Reshaping a minibinder against an Ancylostoma SCP domain protein

A phenylalanine on one of the target's helices stands out at this site, with side chains from two binder helices gathered around its ring. The target is an SCP domain-containing protein from the hookworm Ancylostoma, possibly just one domain of it, and the binder is a helical miniprotein of 94 residues. All structures here are computed, and every verdict on binding is a prediction from a modelled interface, not a measurement.

Target sequence: MTSTLLLAVQVLSSFSQLLPPEEDYTDPPDCFPLGRCLDANARKCIAAQIEDIKDQCDGGPDYFCFFESAAGYELQDPNTYKRIFKELRITKLEYEGGKGTYNSIAAFLNASAQNWTTQLRKMEHKYKFGCQCSNKNGEYQLVCLFA

Starting binder: MEESEEEVKEIEELIEELIELLKKIIEKMSPPARKKVEKYFERYEKDNDRRSLDEKLLAALEVYNEIIKNGGSLFNPRIKEIMKEFLKYIIERR

Computed backbone of the complex, before any changes:
Amino acid sequence: MTSTLLLAVQVLSSFSQLLPPEEDYTDPPDCFPLGRCLDANARKCIAAQIEDIKDQCDGGPDYFCFFESAAGYELQDPNTYKRIFKELRITKLEYEGGKGTYNSIAAFLNASAQNWTTQLRKMEHKYKFGCQCSNKNGEYQLVCLFA
Amino acid sequence: MEESEEEVKEIEELIEELIELLKKIIEKMSPPARKKVEKYFERYEKDNDRRSLDEKLLAALEVYNEIIKNGGSLFNPRIKEIMKEFLKYIIERR
């Protein structure tokens, strides 16, 4: 009778030490391993930023692991999306930070999402998205693909 | 440059195999979660005869993603192989 309640309290105690409560945010899925995977915390960061911007306009995009993997290929070969996504009407948003401009991936991702505010708000009916990021000695690049 | 008939059939067969694997996975999901995913299967199946290959692929990916969002487990080696073939198809087509 009481065991379930005690277990729930123990789990909540572990979480409440460092993290605020999650309210209207839903974690993106685990994207094991369709290709180069974005770090889980970075995925949460960019997904939350994009969903917050879209929520203000009309609801947000859903995170797709398939598009995260595709974005990884786009980072490696920048003309890929023009060959393979024309029929699917994929939109690409990209952002980069010069070496030393950002002290952390989170700062870079926040800047990227804010830079795209107008484009994200005008992006009608393209709610599926995924992102990939590279970091070469403090030089960040981000690609997000939307369908 | 267009896909060959053989390449299109291969991808369509993989899409159908993926769908069948996903149907087995939802049997283990809670009733509320399964009900949400089932409407995506219904939409996939209802309109499938009218879809292009790209539209079929996207519709199947929507089912896949909805399962993940609702707590389904997709750690299946065959599903991973199929998804890699889809990425190869998307990247290599002309």
């Amino acid at each position: 009778m009481t065991s379930t309640l005690l277990l729930a309290v123990q789990v909540l105690s572990s979480f409440s030490q460092l993290l605020p409560p999650e309210e209207d945010y839903t974690d993106p899925p685990d994207c094991f391993p369709l290709g180069r995977c974005l770090d889980a915390n970075a995925r949460k960061c960019i997904a939350a930023q994009i969903e917050d911007i879209k929520d203000q306009c009309d609801g947000g995009p859903d995170y797709f692991c398939f598009f995260e993997s595709a974005a990884g290929y786009e980072l490696q070969d920048p003309n890929t999306y023009k060959r393979i996504f024309k029929e699917l009407r994929i939109t690409k948003l990209e952002y980069e930070g010069g070496k030393g401009t950002y002290n952390s991936i989170a700062a870079f991702l926040n800047a990227s999402a804010q830079n795209w505010t107008t484009q994200l708000r005008k992006m009608e009916h393209k709610y599926k998205f995924g992102c990939q990021c590279s970091n070469k000695n403090g030089e960040y690049q981000l690609v997000c693909l939307f369908a | 440059m267009e896909e060959s008939e053989e390449e299109v059939k291969e991808i369509e067969e993989l899409i159908e195999e993926l769908i069948e694997l996903l149907k087995k996975i939802i049997e283990k999901m809670s009733p509320p979660a399964r009900k949400k995913v089932e409407k995506y299967f219904e939409r996939y199946e209802k309109d499938n005869d009218r879809r292009s290959l790209d539209e079929k692929l996207l519709a199947a990916l929507e089912v896949y993603n909805e399962i993940i969002k609702n707590g389904g487990s997709l750690f299946n080696p065959r599903i991973k192989e199929i998804m890699k073939e889809f990425l190869k198809y998307i990247i290599e087509r002309r």

That ring is the target's Phe66, contacted by Leu61 on the binder's third helix and by Phe86, Leu87 and Ile90 on its fourth. Nearby, the binder's Asn65 hydrogen bonds to the target backbone. Each step mutates the binder and compares the variant with the parent sequence, meaning the best design so far.

Step 1 changes leucine 61 to glutamine, phenylalanine 75 to histidine and glutamate 92 to proline. Predicted affinity falls far below that of the parent sequence, and the variant cannot be placed reliably on the target. Leu61 lies against the target's Phe66 and Phe75 against its Phe32, so two oily contacts become more polar at once. Glu92 has no lasting contact, though proline could constrain its loop. Any of the three may be responsible.

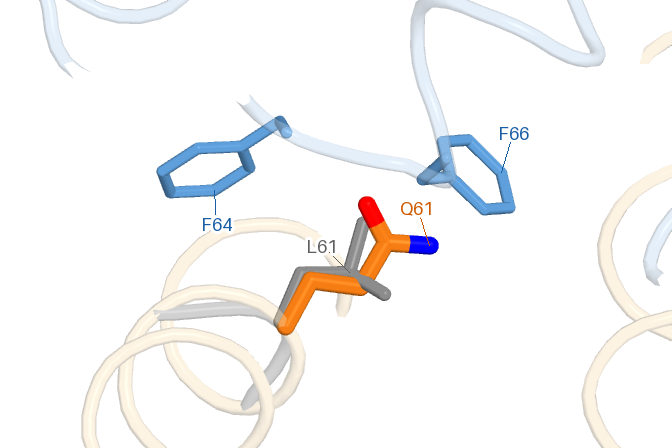
Leucine 61 to glutamine, overlaid on the parent's pose, with the old side chain gray, the new one orange and the target's Phe64 and Phe66 blue. Only one of the repeated predictions is pictured each time, with dashes for its possible hydrogen bonds; some don't hold up in repeat predictions, and the text doesn't count them.

Step 2 changes asparagine 65 to glutamate, lysine 84 to arginine and isoleucine 90 to arginine. The variant shows a large loss in predicted affinity, with no dependable binding geometry. In the parent, Asn65 bonds to the backbone of the target's Tyr63 and rests on its Phe64. Glutamate is longer and lacks the amide's hydrogen bond donor. Arg90 brings a charge to where isoleucine meets the target's Phe66, Ile84 and Phe85. Both look costlier than the mild swap at 84, which makes no stable contact.

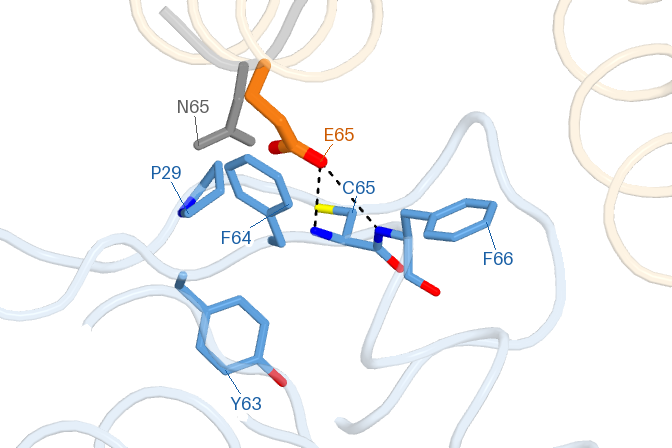
Asparagine 65 to glutamate, with the target's Pro29, Tyr63, Phe64, Cys65 and Phe66.

Step 3 pairs isoleucine 90 to arginine with isoleucine 91 to aspartate. From what the model says, this likely weakens binding greatly, and no credible pose emerges. Ile90 sits in the hydrophobic patch around the target's Phe66, and Ile91 leans on its Tyr73. Burying charged groups means stripping away their water, a cost these surfaces probably cannot repay.

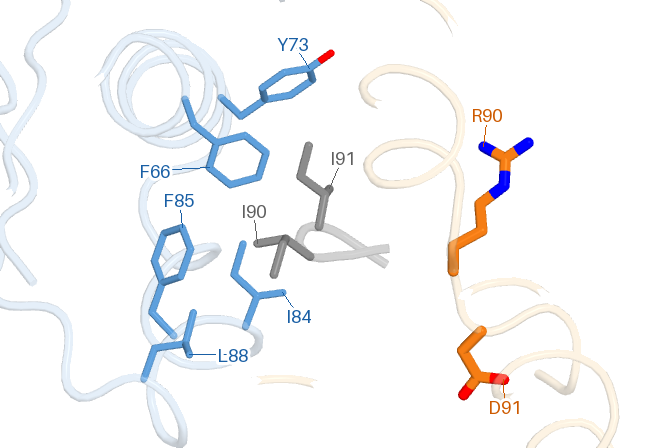
Isoleucine 90 to arginine and isoleucine 91 to aspartate, overlaid on the parent's pose near the target's Phe66, Tyr73, Ile84 and Phe85.

Step 4 changes phenylalanine 86 to threonine and isoleucine 90 to methionine. Predicted affinity is sharply diminished, and the binder's placement becomes uncertain. Both original residues touch the target's Phe66. Threonine covers far less surface than an aromatic ring, while methionine stays hydrophobic but trades a compact branch for a flexible chain. Together they plausibly loosen the fit.

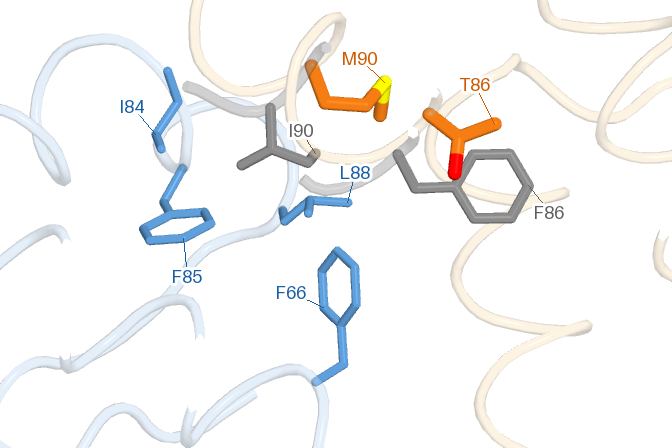
Phenylalanine 86 to threonine and isoleucine 90 to methionine, overlaid on the parent's pose beside the target's Phe66, Ile84, Phe85 and Leu88.

Step 5 changes glutamate 62 to lysine, isoleucine 68 to arginine and phenylalanine 86 to leucine. The result is a steep predicted loss, without a trustworthy pose. Glu62 forms a salt bridge with the target's Lys128, so lysine could turn attraction into repulsion. Arginine puts a long, charged chain where Ile68 meets the target's Pro29, and leucine removes the ring facing its Phe66. Their effects cannot be separated.

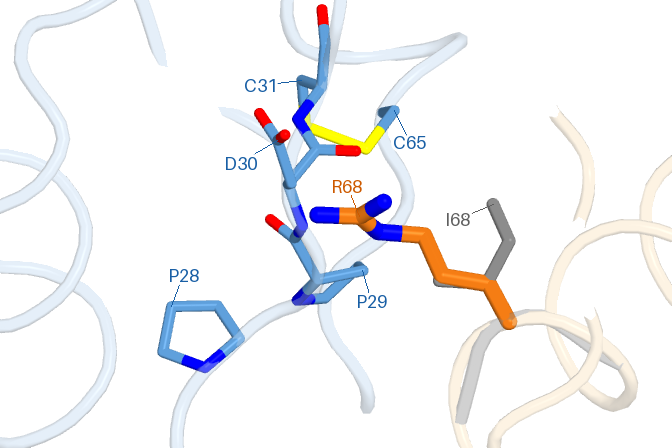
Isoleucine 68 to arginine, overlaid on the parent's pose near the target's Pro28, Pro29, Asp30 and Cys31.

Step 6 changes leucine 58 to isoleucine and isoleucine 68 to alanine. According to the model, this likely enhances binding. Leu58 contacts only the target's Lys128, whereas Ile58 also reaches its Phe67 and Leu88. Ala68 merely grazes the target's Pro29 and Asp30, yet its neighbors gain ground: the binder's Tyr64 meets the target's Leu34, and Leu74 and Phe75 meet its Pro33. A smaller residue at 68 may let this target loop settle closer, although neither mutation is tested alone. Both enter the parent sequence.

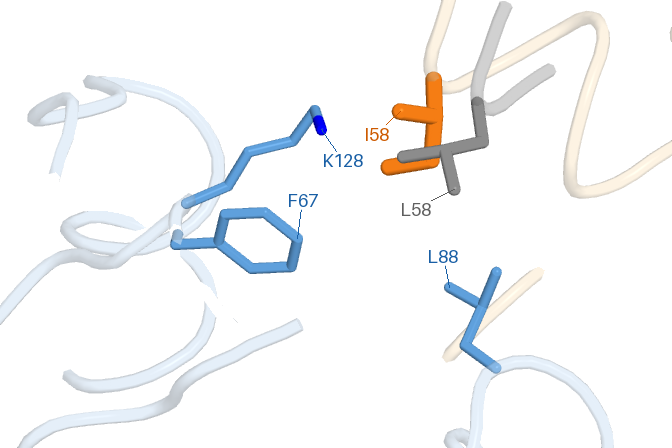
Leucine 58 to isoleucine, with the target's Phe67, Leu88 and Lys128.

Step 7 changes leucine 61 to alanine and methionine 83 to asparagine. Predicted affinity drops far below that of the new parent. Ala61 still touches the target's Phe64 and Phe66, but with much less side chain. Asn83 keeps methionine's contact with the target's Leu34 and adds a hydrogen bond to its Ser69. The binder's Lys80 also reaches Leu34, while its Phe86 loses Phe66. The new bond apparently cannot make up for thinner hydrophobic packing.

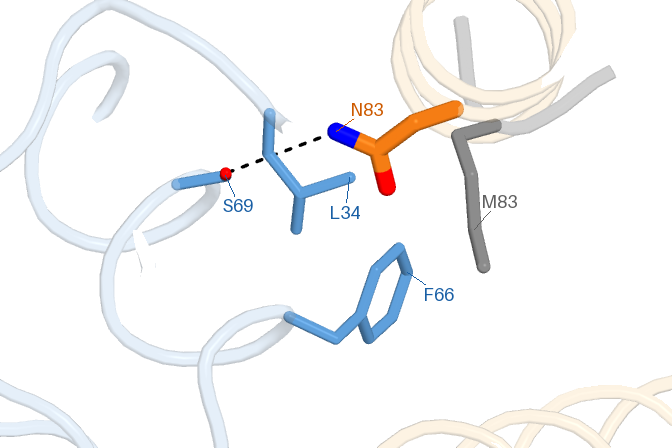
Methionine 83 to asparagine, with the target's Leu34, Phe66 and Ser69.

Step 8 changes asparagine 65 to aspartate, arginine 93 to valine and arginine 94 to histidine. A large predicted loss follows, and the model finds no convincing pose. The two arginines only brush the target's Arg83, while Asn65 now bonds to the backbone of both Tyr63 and Cys65 on the target. Aspartate has nearly the same shape but cannot donate a hydrogen bond, and it adds negative charge near the target's Asp62. That makes it the likeliest cause.

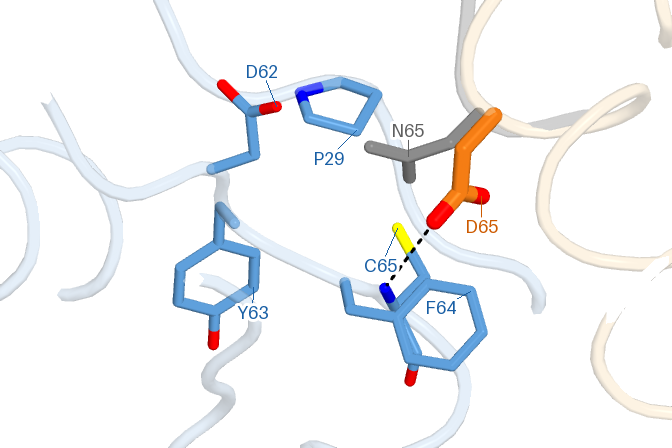
Asparagine 65 to aspartate, with the target's Pro29, Asp62, Tyr63, Phe64 and Cys65.

Step 9 combines asparagine 65 to isoleucine with isoleucine 91 to proline. The model suggests much weaker binding and cannot settle on a pose. An isoleucine side chain cannot replace Asn65's hydrogen bonds. Ile91 contacts the target's Tyr73, Thr80 and Ile84, and its backbone bonds to the target's Arg83. Proline could distort this end of the fourth helix, so either mutation might be enough.

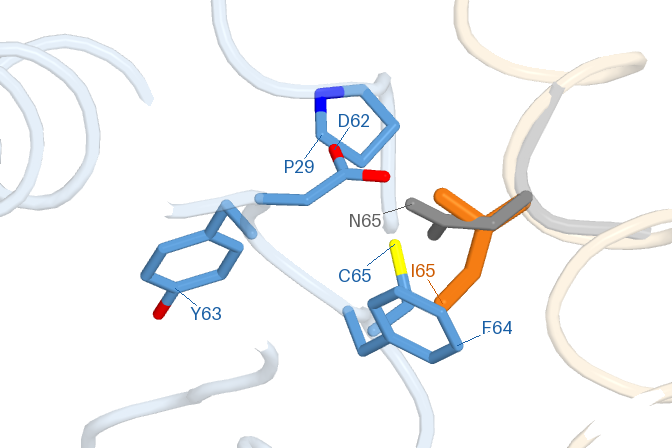
Asparagine 65 to isoleucine, overlaid on the parent's pose beside the target's Asp62, Tyr63, Phe64 and Cys65.

Step 10 changes aspartate 54 to glycine, leucine 61 to asparagine and tyrosine 64 to phenylalanine. Predicted affinity is greatly reduced, and the binder adopts a different pose. Glycine removes a close approach to the like-charged Glu87 of the target, but also a contact with its Leu88. Asn61 keeps the target's Phe66, loses its Phe64 and hydrogen bonds to its Tyr73. The binder's new Phe64 moves from the target's Leu34 to Tyr73 as well. A polar residue at 61 may hold the original arrangement poorly, and glycine may weaken the helix.

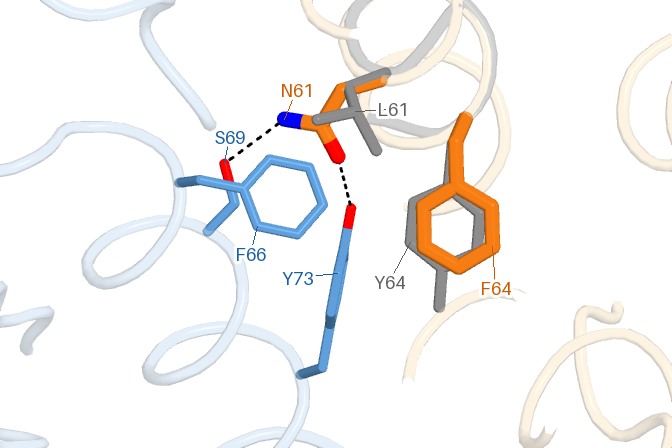
Leucine 61 to asparagine and tyrosine 64 to phenylalanine, with the old binder overlaid on the new pose beside the target's Phe66, Ser69 and Tyr73.

Step 11 changes alanine 68 to threonine, arginine 93 to glycine and arginine 94 to histidine. The variant suffers a heavy predicted loss and has no reliable placement. All three original residues touch the target only lightly, Ala68 at Pro29 and Asp30 and the arginines at Arg83, so contacts explain little. Crowding is a doubtful explanation, since the starting design accommodates a larger isoleucine at 68.

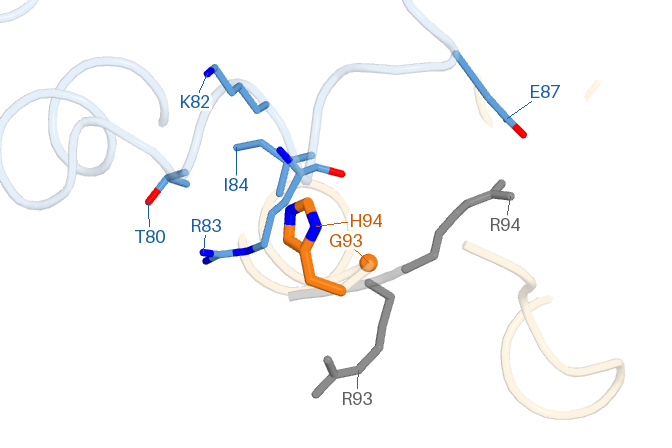
Arginine 93 to glycine and arginine 94 to histidine, overlaid on the parent's pose near the target's Lys82, Arg83, Ile84 and Glu87.

Step 12 changes phenylalanine 75 to histidine and arginine 94 to lysine. By the model's account, this likely diminishes binding. Phe75 rests on the target's Phe32 and Pro33, whereas His75 only skims its Asp30. The binder's Tyr64 and Leu74 also let go of that loop, although its Met83 picks up Phe32 and its Leu87 exchanges Ala70 for Leu34. Lys94 just trades a faint contact with the target's Arg83 for one with Lys86, so the more polar ring at 75 is the likelier cause.

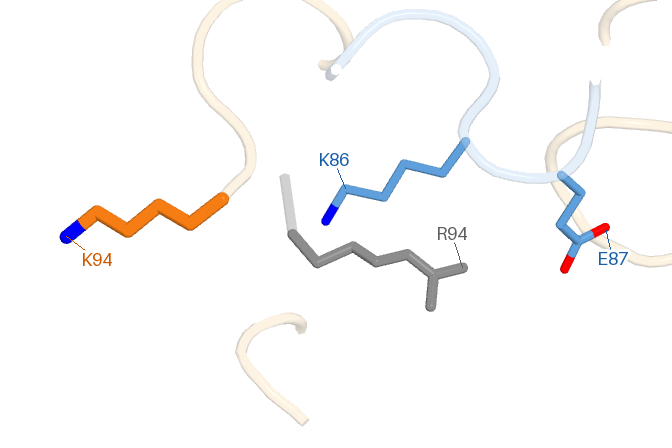
Arginine 94 to lysine, with the target's Lys86 and Glu87.

Step 13 changes leucine 61 to lysine, alanine 68 to leucine and isoleucine 90 to leucine. Predicted affinity falls steeply, leaving no well-defined pose. Lysine places a charge where Leu61 meets the target's Phe64 and Phe66. Leucine restores bulk at 68, beside the target's Pro29, and moves the branch point at 90, beside its Phe66. The charge seems the harshest change, but the shapes may matter too.

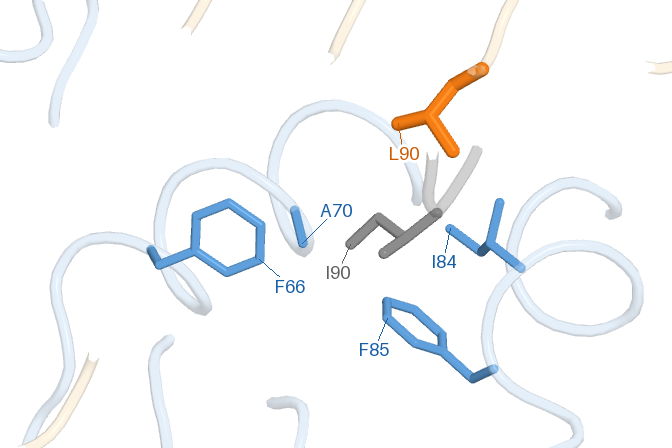
Isoleucine 90 to leucine, overlaid on the parent's pose near the target's Phe66, Ala70, Ile84 and Phe85.

Step 14 changes glutamate 7 to isoleucine, glutamate 13 to lysine and isoleucine 91 to leucine. The variant shows a gain in predicted affinity. Leu91 keeps the target's Tyr73 and exchanges Thr80, Ile84 and the backbone bond to Arg83 for Ala70, Tyr81 and Phe85, a largely aromatic cluster well suited to leucine. The pose shifts and the binder's second helix engages: Lys39 forms a salt bridge with the target's Glu22, while Tyr40 and Arg43 lie against its Leu19. The binder's Asp54 leaves the target's Glu87, and Ile58 leaves its Phe67 and Lys128.

Positions 7 and 13 make no lasting contact before or after, which points toward Leu91. They do make the binder less negative, however, and could contribute indirectly. All three mutations are carried into the parent sequence.

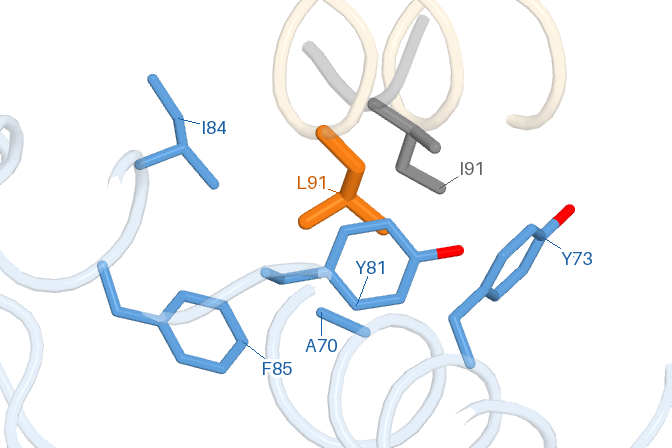
Isoleucine 91 to leucine, with the old binder overlaid on the new pose beside the target's Ala70, Tyr73, Tyr81 and Phe85.

Step 15 changes methionine 83 to asparagine and arginine 93 to leucine. The model indicates that binding likely weakens a great deal. Asn83 again touches the target's Leu34 and bonds to its Ser69, and here it reaches Phe66 too. Leu93 barely reaches the target's Ile84, on which arginine rests. The pose shifts, restoring contacts between the third helix and the target's Phe64 and Lys128 but breaking those of the second helix with Leu19 and Glu22. With Asn83 in two poor variants, methionine's hydrophobic bulk seems worth more than the hydrogen bond.

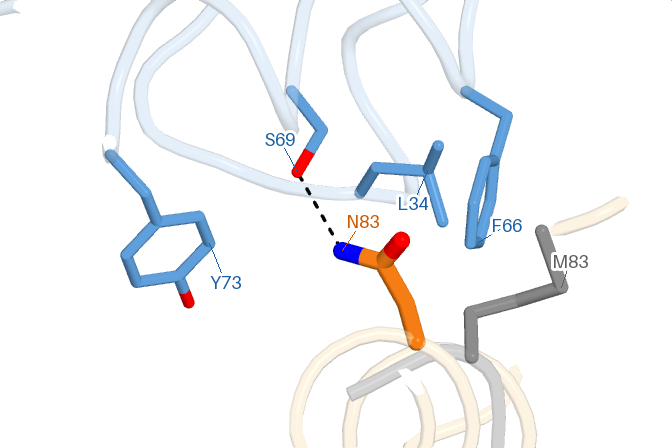
Methionine 83 to asparagine, with the target's Leu34, Phe66, Ser69 and Tyr73.

Step 16 changes tyrosine 64 to histidine, phenylalanine 86 to methionine and isoleucine 90 to leucine. Predicted affinity is far lower than the parent's, and the pose is unresolved. Histidine offers the target's Leu34 a smaller, more polar ring. Positions 86 and 90 both face its Phe66 and both stay hydrophobic, which hints that shape matters there as well as oiliness.

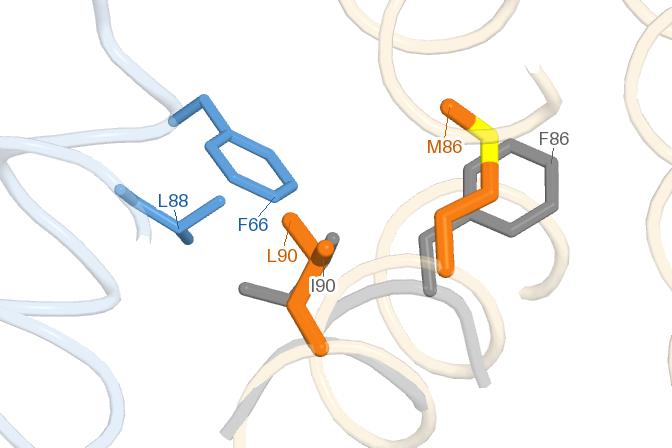
Phenylalanine 86 to methionine and isoleucine 90 to leucine, overlaid on the parent's pose beside the target's Phe66 and Leu88.

Step 17 changes serine 30 to proline and glycine 71 to glutamine. The variant takes a large predicted loss. Neither position holds a contact with the target before or after, yet the pose shifts and the binder's Lys39, Tyr40 and Arg43 lose the target's Glu22 and Leu19. Both mutations lie in loops and restrict backbone freedom, so they may act by altering how the helices sit together.

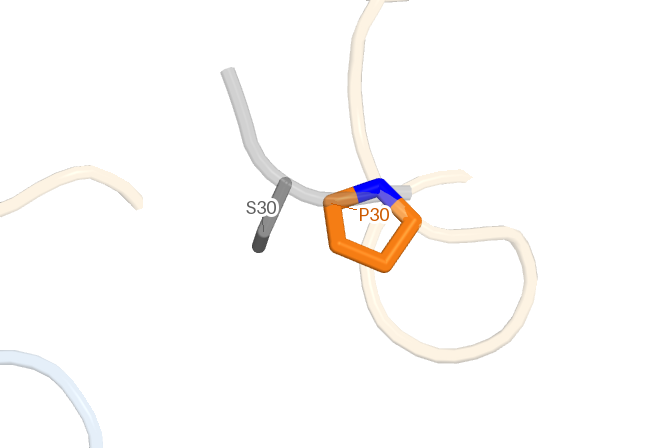
Serine 30 to proline, with no target residue close enough to be drawn.

The best design overall comes from step 14 and is predicted to bind far better than the starting binder, with a confidently modelled interface. It carries glutamate 7 to isoleucine, glutamate 13 to lysine, leucine 58 to isoleucine, isoleucine 68 to alanine and isoleucine 91 to leucine.

Final binder: MEESEEIVKEIEKLIEELIELLKKIIEKMSPPARKKVEKYFERYEKDNDRRSLDEKLIAALEVYNEIAKNGGSLFNPRIKEIMKEFLKYILERR

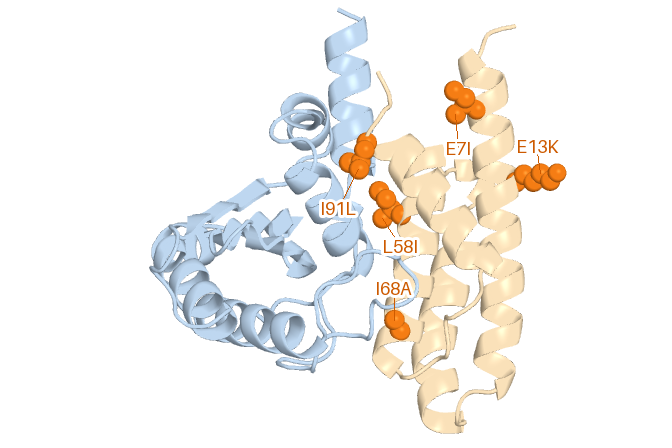
The whole final complex, with the target pale blue, the binder pale orange and the side chains that differ from the start as orange spheres.

The predictions favor a closely fitted hydrophobic face around the target's Phe66, built from the binder's Leu61, Phe86, Leu87 and Ile90, with Leu91 reaching toward the target's Tyr73, Tyr81 and Phe85. They favor a neutral amide at binder position 65 to bond with the backbone of the target's Tyr63 and Cys65. Along the target loop from Pro29 to Leu34, they favor the binder's Tyr64, Leu74, Phe75 and Met83, with a small alanine at 68.

Toward the target's amino terminus, the favored pose sets the binder's Ile58 against Phe15 and Leu18, and its Tyr40, Arg43 and Glu62 against Leu19. Positive charges suit the acidic rim, where the binder's Lys36, Lys39 and Lys69 pair with the target's Glu23, Glu22 and Asp62.

The predictions argue against polar or charged residues on the hydrophobic face, against replacing Asn65, and against even conservative swaps at 86 and 90. They also suggest caution with the binder's loops and its closing arginines. Because every step combines mutations, these preferences are inferences, best supported where several variants agree.